# Fitting an antibody to ribosomal protein uL30m

A surface that mixes greasy side chains, charged groups and exposed backbone poses a chemical problem: a binder must cover the nonpolar parts without stripping water from polar groups and leaving them unpaired. Here that surface spans helix, strand and loop on the eukaryotic large ribosomal subunit protein uL30m, and the binder is an antibody Fv with heavy and light chains.

Target sequence: MSYFRVTLLRSAIGLPRRTTDVLKALGLKKRMATVFHPVSPSVAGQIMKVKELVEVQEVDRRLTKEEVRAERRPDPGYYVEKASNEEFSENRSA

Starting design: VH: QVQLVQSGAEVKKPGASVKVSCKASGYTSDAAAIHWVRQAPGQGLEWMGYIFDPLGVLKYNEKFRGKATMTSDTSASTAYMELSSLRSDDTAVYYCARVDFDYGFMTYWGQGTTVTVSS VL: DIVMTQSPSTLSASVGDRVTITCKASQDISNKLAWYQQKPGKAPKLLISDASTLESGVPSRFSGSGSGTEFTLTISSLQPDDFATYFCQQRYNTKWTFGQGTKLEIK

Co-folded model of the target and the binder:
Amino acid sequence: MSYFRVTLLRSAIGLPRRTTDVLKALGLKKRMATVFHPVSPSVAGQIMKVKELVEVQEVDRRLTKEEVRAERRPDPGYYVEKASNEEFSENRSA
Amino acid sequence: QVQLVQSGAEVKKPGASVKVSCKASGYTSDAAAIHWVRQAPGQGLEWMGYIFDPLGVLKYNEKFRGKATMTSDTSASTAYMELSSLRSDDTAVYYCARVDFDYGFMTYWGQGTTVTVSS
Amino acid sequence: DIVMTQSPSTLSASVGDRVTITCKASQDISNKLAWYQQKPGKAPKLLISDASTLESGVPSRFSGSGSGTEFTLTISSLQPDDFATYFCQQRYNTKWTFGQGTKLEIK
């Protein structure tokens, strides 16, 4: 039903094996990779082990890689947004 | 048992901001989300969103994106909800509620914080 | 958004009556529905979880039933303490929504 949307914010290069093994198990291969896992205690526990490296959201469905990529495109043409109010987005984890 | 104690009532002028606190007590280790619910005078309940502190997960009802900002202070076991650019139609009672891990239902509620916005 | 529609909006009943409040979801929500009671000036109180599970401390005269799109809250023998507004709420998706409320007037 619900999914954790997990995005790797920092490169895993040079991190301890225990950390990179957790990232690999989550499917997080490179910076800005995004994966979707069903909400569960075991997935939450894995995410907590790498909490400082990732951004986590709860979502209703898995998105495809193309859908995730489309979210990151700026709107074509004229673009007005609240960028100044979103320096520290509510969707970002600390 | 779990108790949620909210900060006191606030009277604000249009254009101001207000930060409501929700302090949890009576538990030591269970992970839980804090949800925020608003109730305008004479109206029903409206879900605003939640923060799940252990993972840093945030979810906003889009109606309140840009109006409300939810944060937490883990060391104080306290969640916060800040309303910005207040208008008279932001006048409401604001509740926090605790939802246990695995996204149960709102079992524990704070007493509510009345925010009144008037010129 | 999943729209939750309650009926009736207001219900007048006498002590001892059996009352039924309904909640209809705009899509199948399985059993992911709760019922709350709210008395004037107080926070809501969770009565029923997962459509039919009675919460601890809630009198046995309250019961819930239904799944999919139609749900009911039943009070088998209305007591004076049951004067309140009742809300249904779904947690099927990540954007939670409440019904508009049913005000139960004892008379």
């Amino acid at each position: 039903m619900s999914y954790f949307r997990v995005t790797l914010l920092r490169s895993a290069i040079g991190l301890p094996r225990r950390t990179t093994d957790v990232l690999k198990a989550l499917g997080l291969k490179k910076r800005m990779a995004t994966v979707f896992h069903p909400v569960s205690p075991s997935v939450a526990g894995q995410i907590m082990k790498v909490k400082e490296l990732v951004e986590v959201q709860e979502v209703d469905r898995r998105l495809t890689k193309e859908e995730v990529r489309a979210e990151r495109r700026p709107d074509p043409g004229y673009y007005v947004e609240k960028a100044s109010n979103e320096e520290f987005s509510e969707n970002r984890s600390a | 048992q779990v108790q949620l104690v909210q900060s006191g009532a606030e009277v604000k002028k249009p254009g101001a901001s207000v930060k409501v606190s929700c302090k949890a007590s009576g538990y030591t280790s269970d992970a839980a989300a804090i949800h925020w619910v608003r109730q305008a005078p004479g109206q029903g309940l409206e879900w605003m969103g939640y923060i799940f502190d252990p993972l840093g997960v945030l979810k906003y009802n889009e109606k309140f994106r840009g109006k409300a900002t939810m944060t937490s202070d883990t060391s104080a076991s306290t969640a916060y909800m800040e309303l910005s650019s207040l208008r008279s139609d932001d006048t409401a009672v604001y509740y926090c509620a605790r939802v246990d891990f695995d996204y149960g239902f709102m079992t524990y509620w704070g007493q509510g914080t009345t925010v009144t916005v008037s010129s | 958004d999943i729209v939750m529609t309650q009926s009736p909006s207001t219900l007048s009943a006498s002590v001892g009556d059996r009352v039924t409040i309904t909640c209809k979801a705009s899509q199948d929500i399985s059993n992911k529905l709760a019922w709350y009671q709210q008395k004037p000036g107080k926070a809501p109180k969770l009565l029923i979880s997962d459509a039919s599970t009675l919460e601890s401390g809630v009198p046995s005269r309250f019961s819930g039933s239904g799944s999919g799109t139609e749900f009911t809250l039943t009070i088998s023998s209305l007591q004076p303490d049951d004067f309140a507004t009742y809300f249904c709420q779904q947690r099927y998706n990540t954007k939670w929504t409440f019904g508009q409320g049913t005000k139960l007037e004892i008379k």

All structures and effects are computational: a structure prediction, not an assay, decides each verdict. Residues are numbered sequentially along each chain, not by an antibody scheme. Each variant is built on and compared with the current lead, initially the starting design.

## 1. Heavy L58I/D102N

Claim: the heavy L58I/D102N variant is a better binder than the starting design. Agree or disagree?

Prediction: Agree, it is expected to bind better.

The starting design cannot be placed reliably on the target, so there are no old contacts to compare. In the variant, heavy N102 in CDR-H3 hydrogen-bonds to target E58, while heavy I58 in CDR-H2 makes no consistent contact. An amide can donate a hydrogen bond to glutamate, whereas aspartate would repel it. That is a plausible reason for the gain, although this variant does not separate the swaps. Both carry forward.

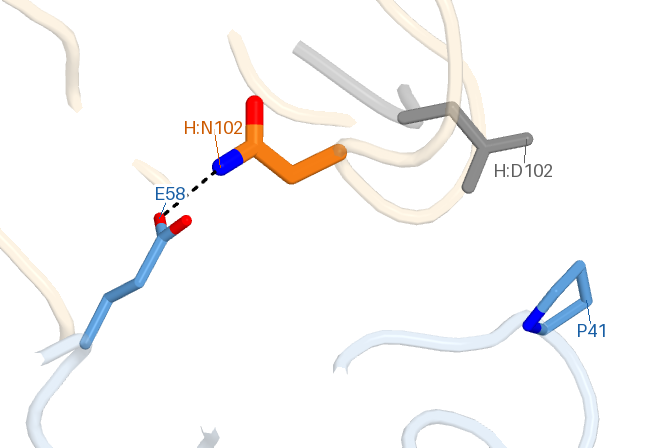
Heavy D102N is shown with target P41 and E58, with the old side chain gray, the new one orange and target residues blue. These views use one predicted model apiece and draw its polar contacts as dashes; the text goes by what most predictions agree on, which may be fewer bonds.

## 2. Heavy A31L

Is it true that heavy A31L would leave binding unaffected?

Prediction: No, modelled binding rises.

Heavy A31 in CDR-H1 rests against target M48. Leucine keeps that contact and also reaches target A44, one helical turn away. The longer side chain probably covers more of this nonpolar helix face. This variant becomes the current lead.

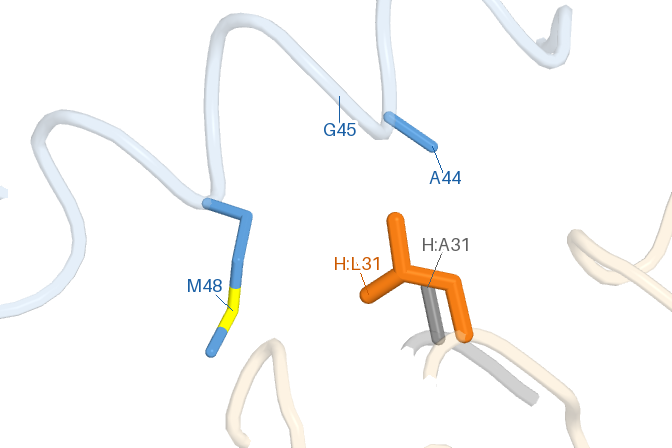
Heavy A31L is shown with target A44, G45 and M48.

## 3. Heavy V57Y / light S52T

Should heavy V57Y / light S52T be adopted or avoided?

Prediction: Avoided, since computed binding drops.

Heavy V57 in CDR-H2 touches target V56. Tyrosine extends across target V56, Q57 and E58 and hydrogen-bonds to the E58 backbone. Light position 52 in CDR-L2 has no lasting contact as either serine or threonine. The added contacts look favorable and do not explain the decline. The current lead stays.

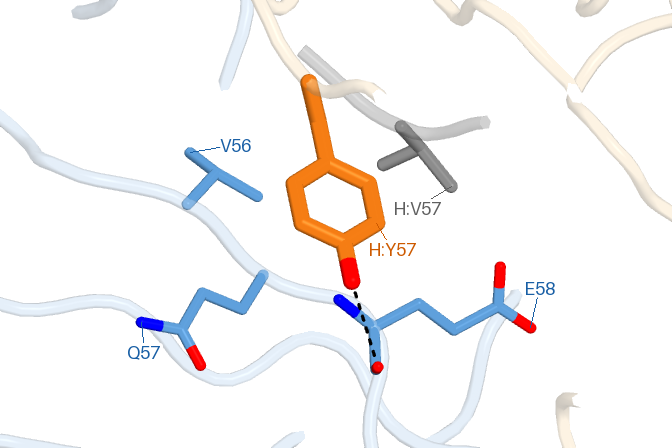
Heavy V57Y is shown with target V56, Q57 and E58.

## 4. Heavy F52W/Y103F / light Y92N

What is the impact of heavy F52W/Y103F / light Y92N on binding strength?

Prediction: Modelled binding strength decreases sharply.

Each position keeps its partners. Heavy 52 in CDR-H2 lies against target F4, heavy 103 in CDR-H3 covers target V39, S40 and P41, and light 92 in CDR-L3 shares a backbone-to-backbone hydrogen bond with target M1. The bulkier tryptophan, the missing heavy-chain hydroxyl or the lost light-chain ring could each matter, but the contacts identify no cause. None of these swaps is kept.

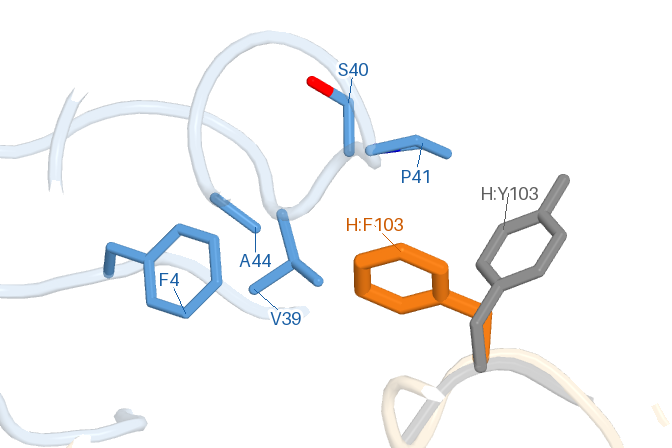
Heavy Y103F is shown with target F4, V39, S40, P41 and A44, with the old binder laid onto the new pose.

## 5. Heavy F52M

If heavy F52M went into the binder, would the complex be more or less stable?

Prediction: It is computed to be less stable.

Heavy F52 meets target F4, while methionine finds no steady partner here. Heavy F101 picks up target F4, V39 and S40, but heavy Y103 loses target S40, light Y92 loses its bond to target M1, and light T94 leaves target V59. In this setting, removing the aromatic ring seems to disturb contacts on both chains. The current lead stands.

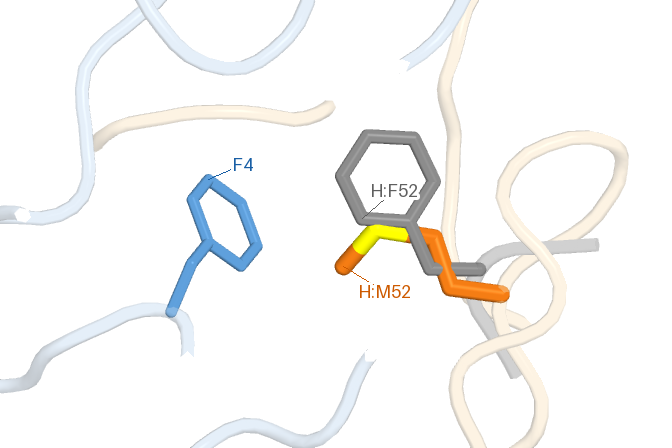
Heavy F52M is shown with target F4.

## 6. Heavy D30E/V57Y / light S52T

Is heavy D30E/V57Y / light S52T better, worse or the same as the current lead?

Prediction: It is expected to bind worse.

Heavy D30 in CDR-H1 has no regular contact, whereas the longer glutamate reaches target M48. Heavy Y57 gives up valine's contact with target V56 for Q57 and E58, bonding to the E58 backbone. Light R91 gains a salt bridge to target E58, and heavy L55 moves from target F4 to V56. Lost cover on F4, or an acid beside nonpolar M48, may offset the gains. The variant is set aside.

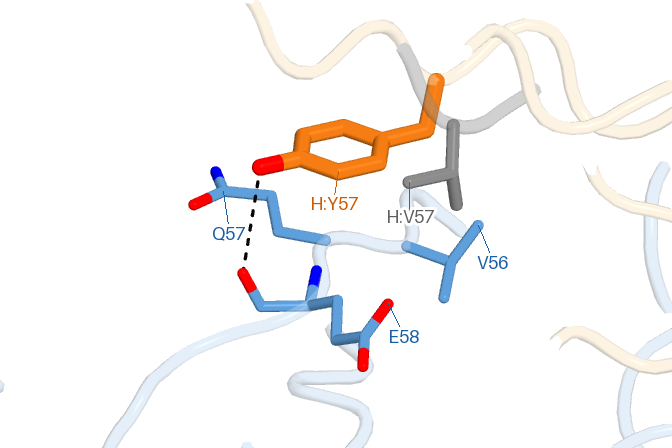
Heavy V57Y is shown beside target V56, Q57 and E58.

## 7. Heavy D30E/V57Y

Claim: heavy D30E/V57Y binds better than the current lead. Agree or disagree?

Prediction: Disagree; it is modelled to bind far worse.

The binder shifts on the target. Heavy E30 only grazes target G45 and M48, while heavy Y57 spans target V56, Q57 and E58 and bonds to the E58 backbone. Again light R91 gains its salt bridge and heavy L55 loses target F4. Only light S52T separates this from variant 6, and that position has no steady contact to explain the steeper fall. The current lead is unchanged.

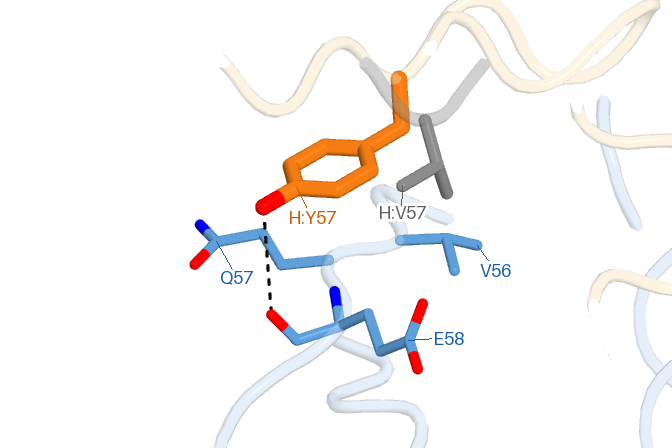
Heavy V57Y is drawn with target V56, Q57 and E58.

## 8. Heavy A33S/F52M/V57Y

Is it true that heavy A33S/F52M/V57Y would leave binding unaffected?

Prediction: No, computed binding rises.

Heavy M52 now holds target F4, as phenylalanine does in the current lead, and adds V56. Heavy Y57 rests on target Q57 instead of V56. Heavy L31 gains target F4, and heavy L55 moves from F4 to target K51 and V56. Heavy 33 in CDR-H1 has no persistent contact before or after.

Heavy F52M loses ground alone, and the earlier variants with V57Y all lose too, so context matters. Flexible methionine may fill space that valine vacates, or serine may adjust the loops, but no single swap can take the credit. All three enter the current lead.

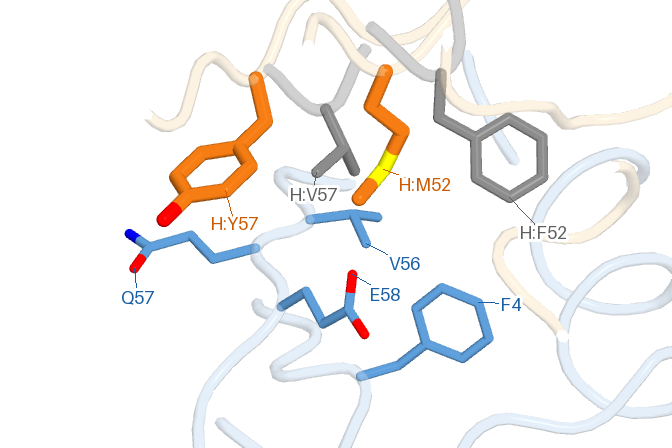
Heavy V57Y and F52M are shown with target F4, V56, Q57 and E58.

## 9. Light R91E

Should light R91E be adopted or avoided?

Prediction: Avoided, since expected binding drops steeply.

Light R91 in CDR-L3 hydrogen-bonds to target S2 and forms a salt bridge with target E58. With glutamate there, no reliable bound arrangement emerges. This lone swap shortens the side chain and reverses its charge, probably turning attraction to E58 into repulsion. Arginine stays.

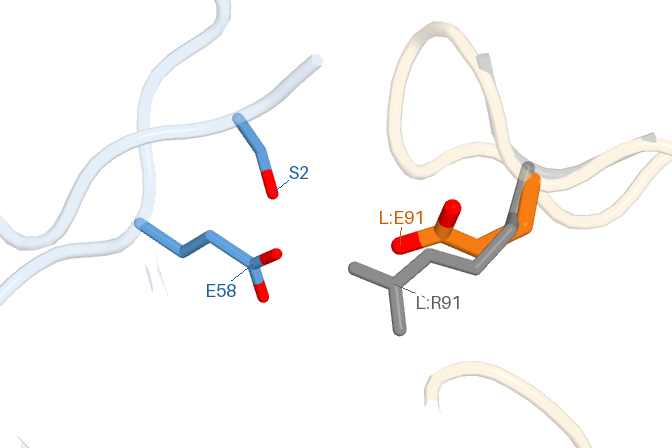
Light R91E is shown with target S2 and E58, with the variant laid onto the earlier pose.

## 10. Heavy L31G / light Y92F

What does heavy L31G / light Y92F do to binding strength?

Prediction: Computed binding strength decreases greatly.

In the current lead, heavy L31 touches target F4, A44 and M48, and light Y92 bonds to target M1 through its backbone. The variant cannot be positioned with confidence. Glycine removes the nonpolar side chain and may loosen the loop, while phenylalanine could still make a backbone bond. Heavy L31G is therefore the likelier cause, though it is not tested alone. Neither swap is kept.

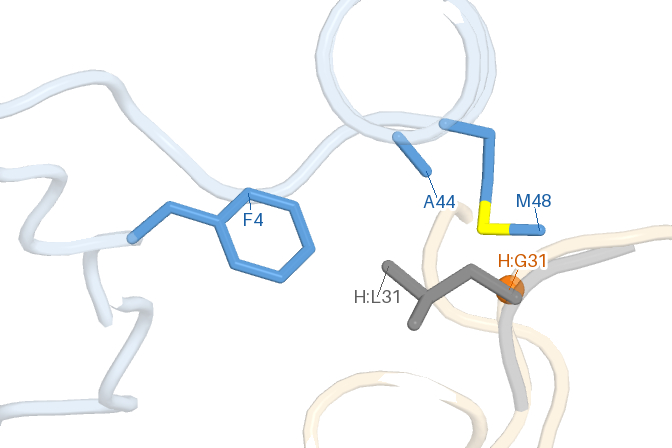
Heavy L31G is shown with target F4, A44 and M48, with the variant laid onto the earlier pose.

## 11. Heavy L55P/Y57D/N102S

With heavy L55P/Y57D/N102S, would the complex be more or less stable?

Prediction: It is modelled as much less stable.

In CDR-H2, heavy P55 touches target E55 in place of leucine's K51 and V56. Heavy D57 keeps target Q57 and bonds to the E58 backbone. Heavy S102 loses asparagine's bond to target E58 and merely brushes F4 and A44.

The binder also moves. Heavy L31 loses target F4 and A44, and heavy Y50 loses its bond to target E58, while heavy K59 bonds to the E58 backbone and heavy F101 reaches target F4 and I47. These gains apparently cannot replace the lost packing and hydrogen bonds. The current lead stays.

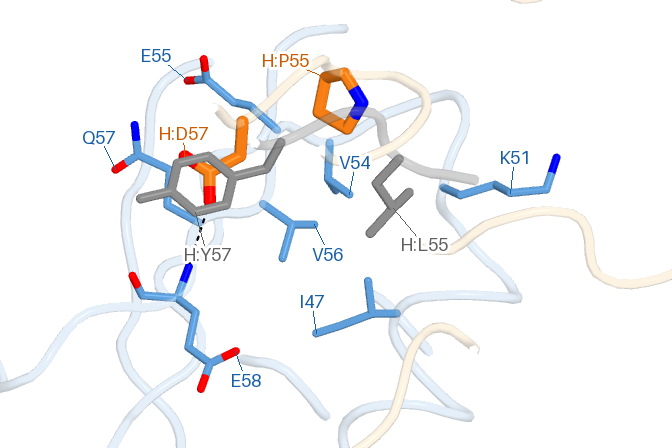
Heavy Y57D and L55P are shown with target I47, K51, V54, E55, V56, Q57 and E58.

## 12. Heavy L31I/Y50F/F101I

Is heavy L31I/Y50F/F101I better, worse or the same as the current lead?

Prediction: It is expected to bind far worse.

No dependable complex emerges, so only the old contacts offer clues. Isoleucine branches nearer the backbone than heavy L31 and may fit target F4, A44 and M48 poorly. Heavy Y50F in CDR-H2 removes the hydroxyl that bonds to target E58. Heavy F101I in CDR-H3 removes the ring lying on target P41 and A44. Any of these mild-looking swaps could contribute, and none carries forward.

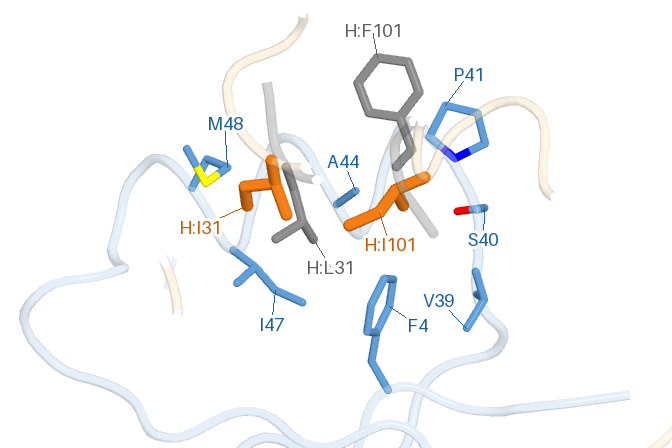
Heavy F101I and L31I are shown on the earlier pose with target F4, V39, S40, P41, A44, I47 and M48.

## 13. Heavy Y57S/F101W / light T94W

Claim: heavy Y57S/F101W / light T94W binds better than the current lead. Agree or disagree?

Prediction: Disagree; computed binding is far worse.

Light T94 in CDR-L3 nestles against target E58, V59 and D60, with hydrogen bonds to D60. Tryptophan lacks its hydroxyl and may be too large there. Heavy W101 might likewise crowd target P41 and A44, while heavy S57 may not reach tyrosine's partner, target Q57. The variant has no trustworthy placement, so these remain guesses. The current lead stands.

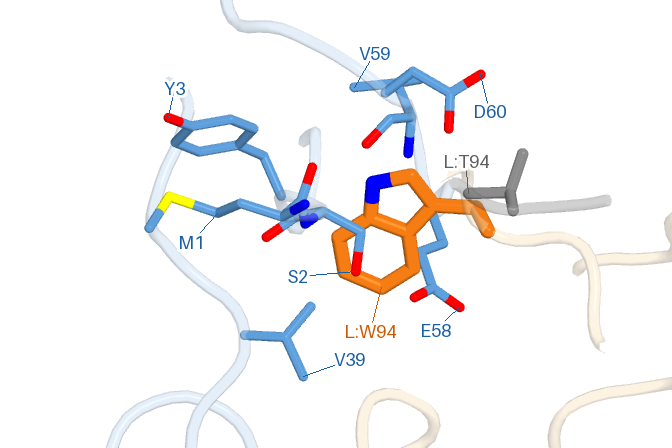
Light T94W is shown on the earlier pose with target M1, S2, Y3, V39, E58, V59 and D60.

## 14. Heavy S33T/Y57I

Is it true that heavy S33T/Y57I would leave binding unaffected?

Prediction: No, modelled binding falls a long way.

Heavy T33, like serine, has no steady contact. Heavy I57 keeps target Q57 and adds F4 and V56. Heavy L55 and F101 also reach target F4, and heavy P54 gains a backbone hydrogen bond to target K51. However, heavy L31 loses target F4, A44 and M48. Dislodging that leucine probably outweighs the gains, though either swap could be responsible. Both are dropped.

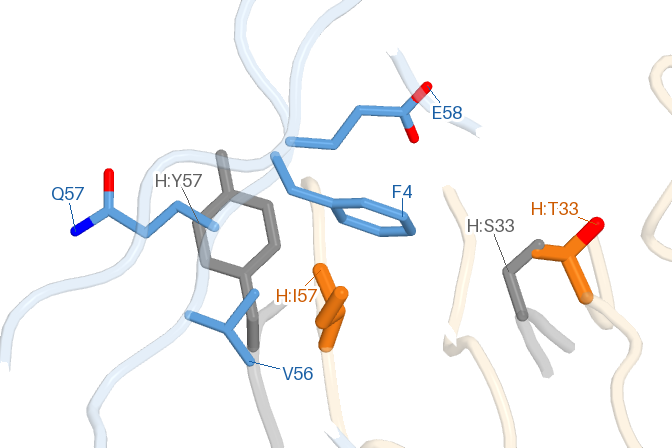
Heavy Y57I and S33T are shown with target F4, V56, Q57 and E58.

## 15. Heavy N102D

Should heavy N102D be adopted or avoided?

Prediction: Avoided, since computed binding drops.

Heavy N102 lies against target F4 and bonds to target E58, whereas aspartate touches only target P41. Heavy F101 slides from target P41 and A44 to F4 and V39, and heavy Y103 loses target V39. This isolated reversal supports the inference from variant 1 that a neutral donor suits the neighborhood of target E58 better than another acid. Asparagine stays.

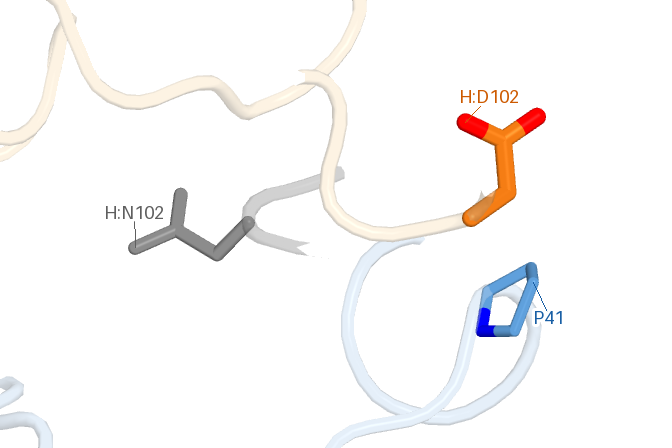
Heavy N102D is shown with target P41, with the old binder laid onto the new pose.

## What the target wants

The best design is variant 8, carrying heavy A31L/A33S/F52M/V57Y/L58I/D102N and the original light chain. It is predicted to bind far better than the start, with moderate confidence in its interface.

Final design: VH: QVQLVQSGAEVKKPGASVKVSCKASGYTSDLASIHWVRQAPGQGLEWMGYIMDPLGYIKYNEKFRGKATMTSDTSASTAYMELSSLRSDDTAVYYCARVDFNYGFMTYWGQGTTVTVSS VL: DIVMTQSPSTLSASVGDRVTITCKASQDISNKLAWYQQKPGKAPKLLISDASTLESGVPSRFSGSGSGTEFTLTISSLQPDDFATYFCQQRYNTKWTFGQGTKLEIK

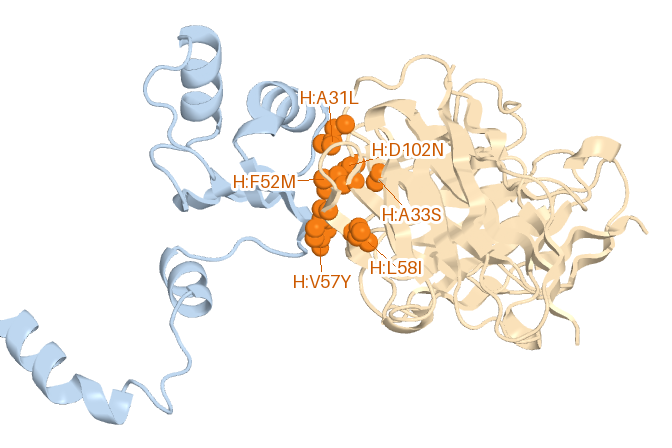
The final complex is shown with the target pale blue, the binder pale orange and side chains that differ from the start as orange spheres.

The predictions favor nonpolar cover for target F4 and the nearby helix and strand. Leucine at heavy 31 spans target F4, A44 and M48, while heavy M52, P54 and L55 together cover target F4, M48, K51 and V56. Aromatic heavy F101 and Y103 lie over target V39, S40, P41 and A44. Heavy M52 and Y57, the latter on target Q57, are favored only as a set with heavy S33.

Around target E58, the predictions favor hydrogen-bond donors and positive charge, supplied by heavy Y50, heavy N102 and light R91. Small, polar light T94 meets target D60, and the light Y92 backbone pairs with target M1.

They disfavor acids at light 91 and heavy 102 and, less certainly because the swaps come in groups, removing or displacing heavy L31 or resizing heavy F101 and light T94. Extra contacts alone do not ensure stronger predicted binding, so each swap needs judging by what its neighbors gain and lose as well.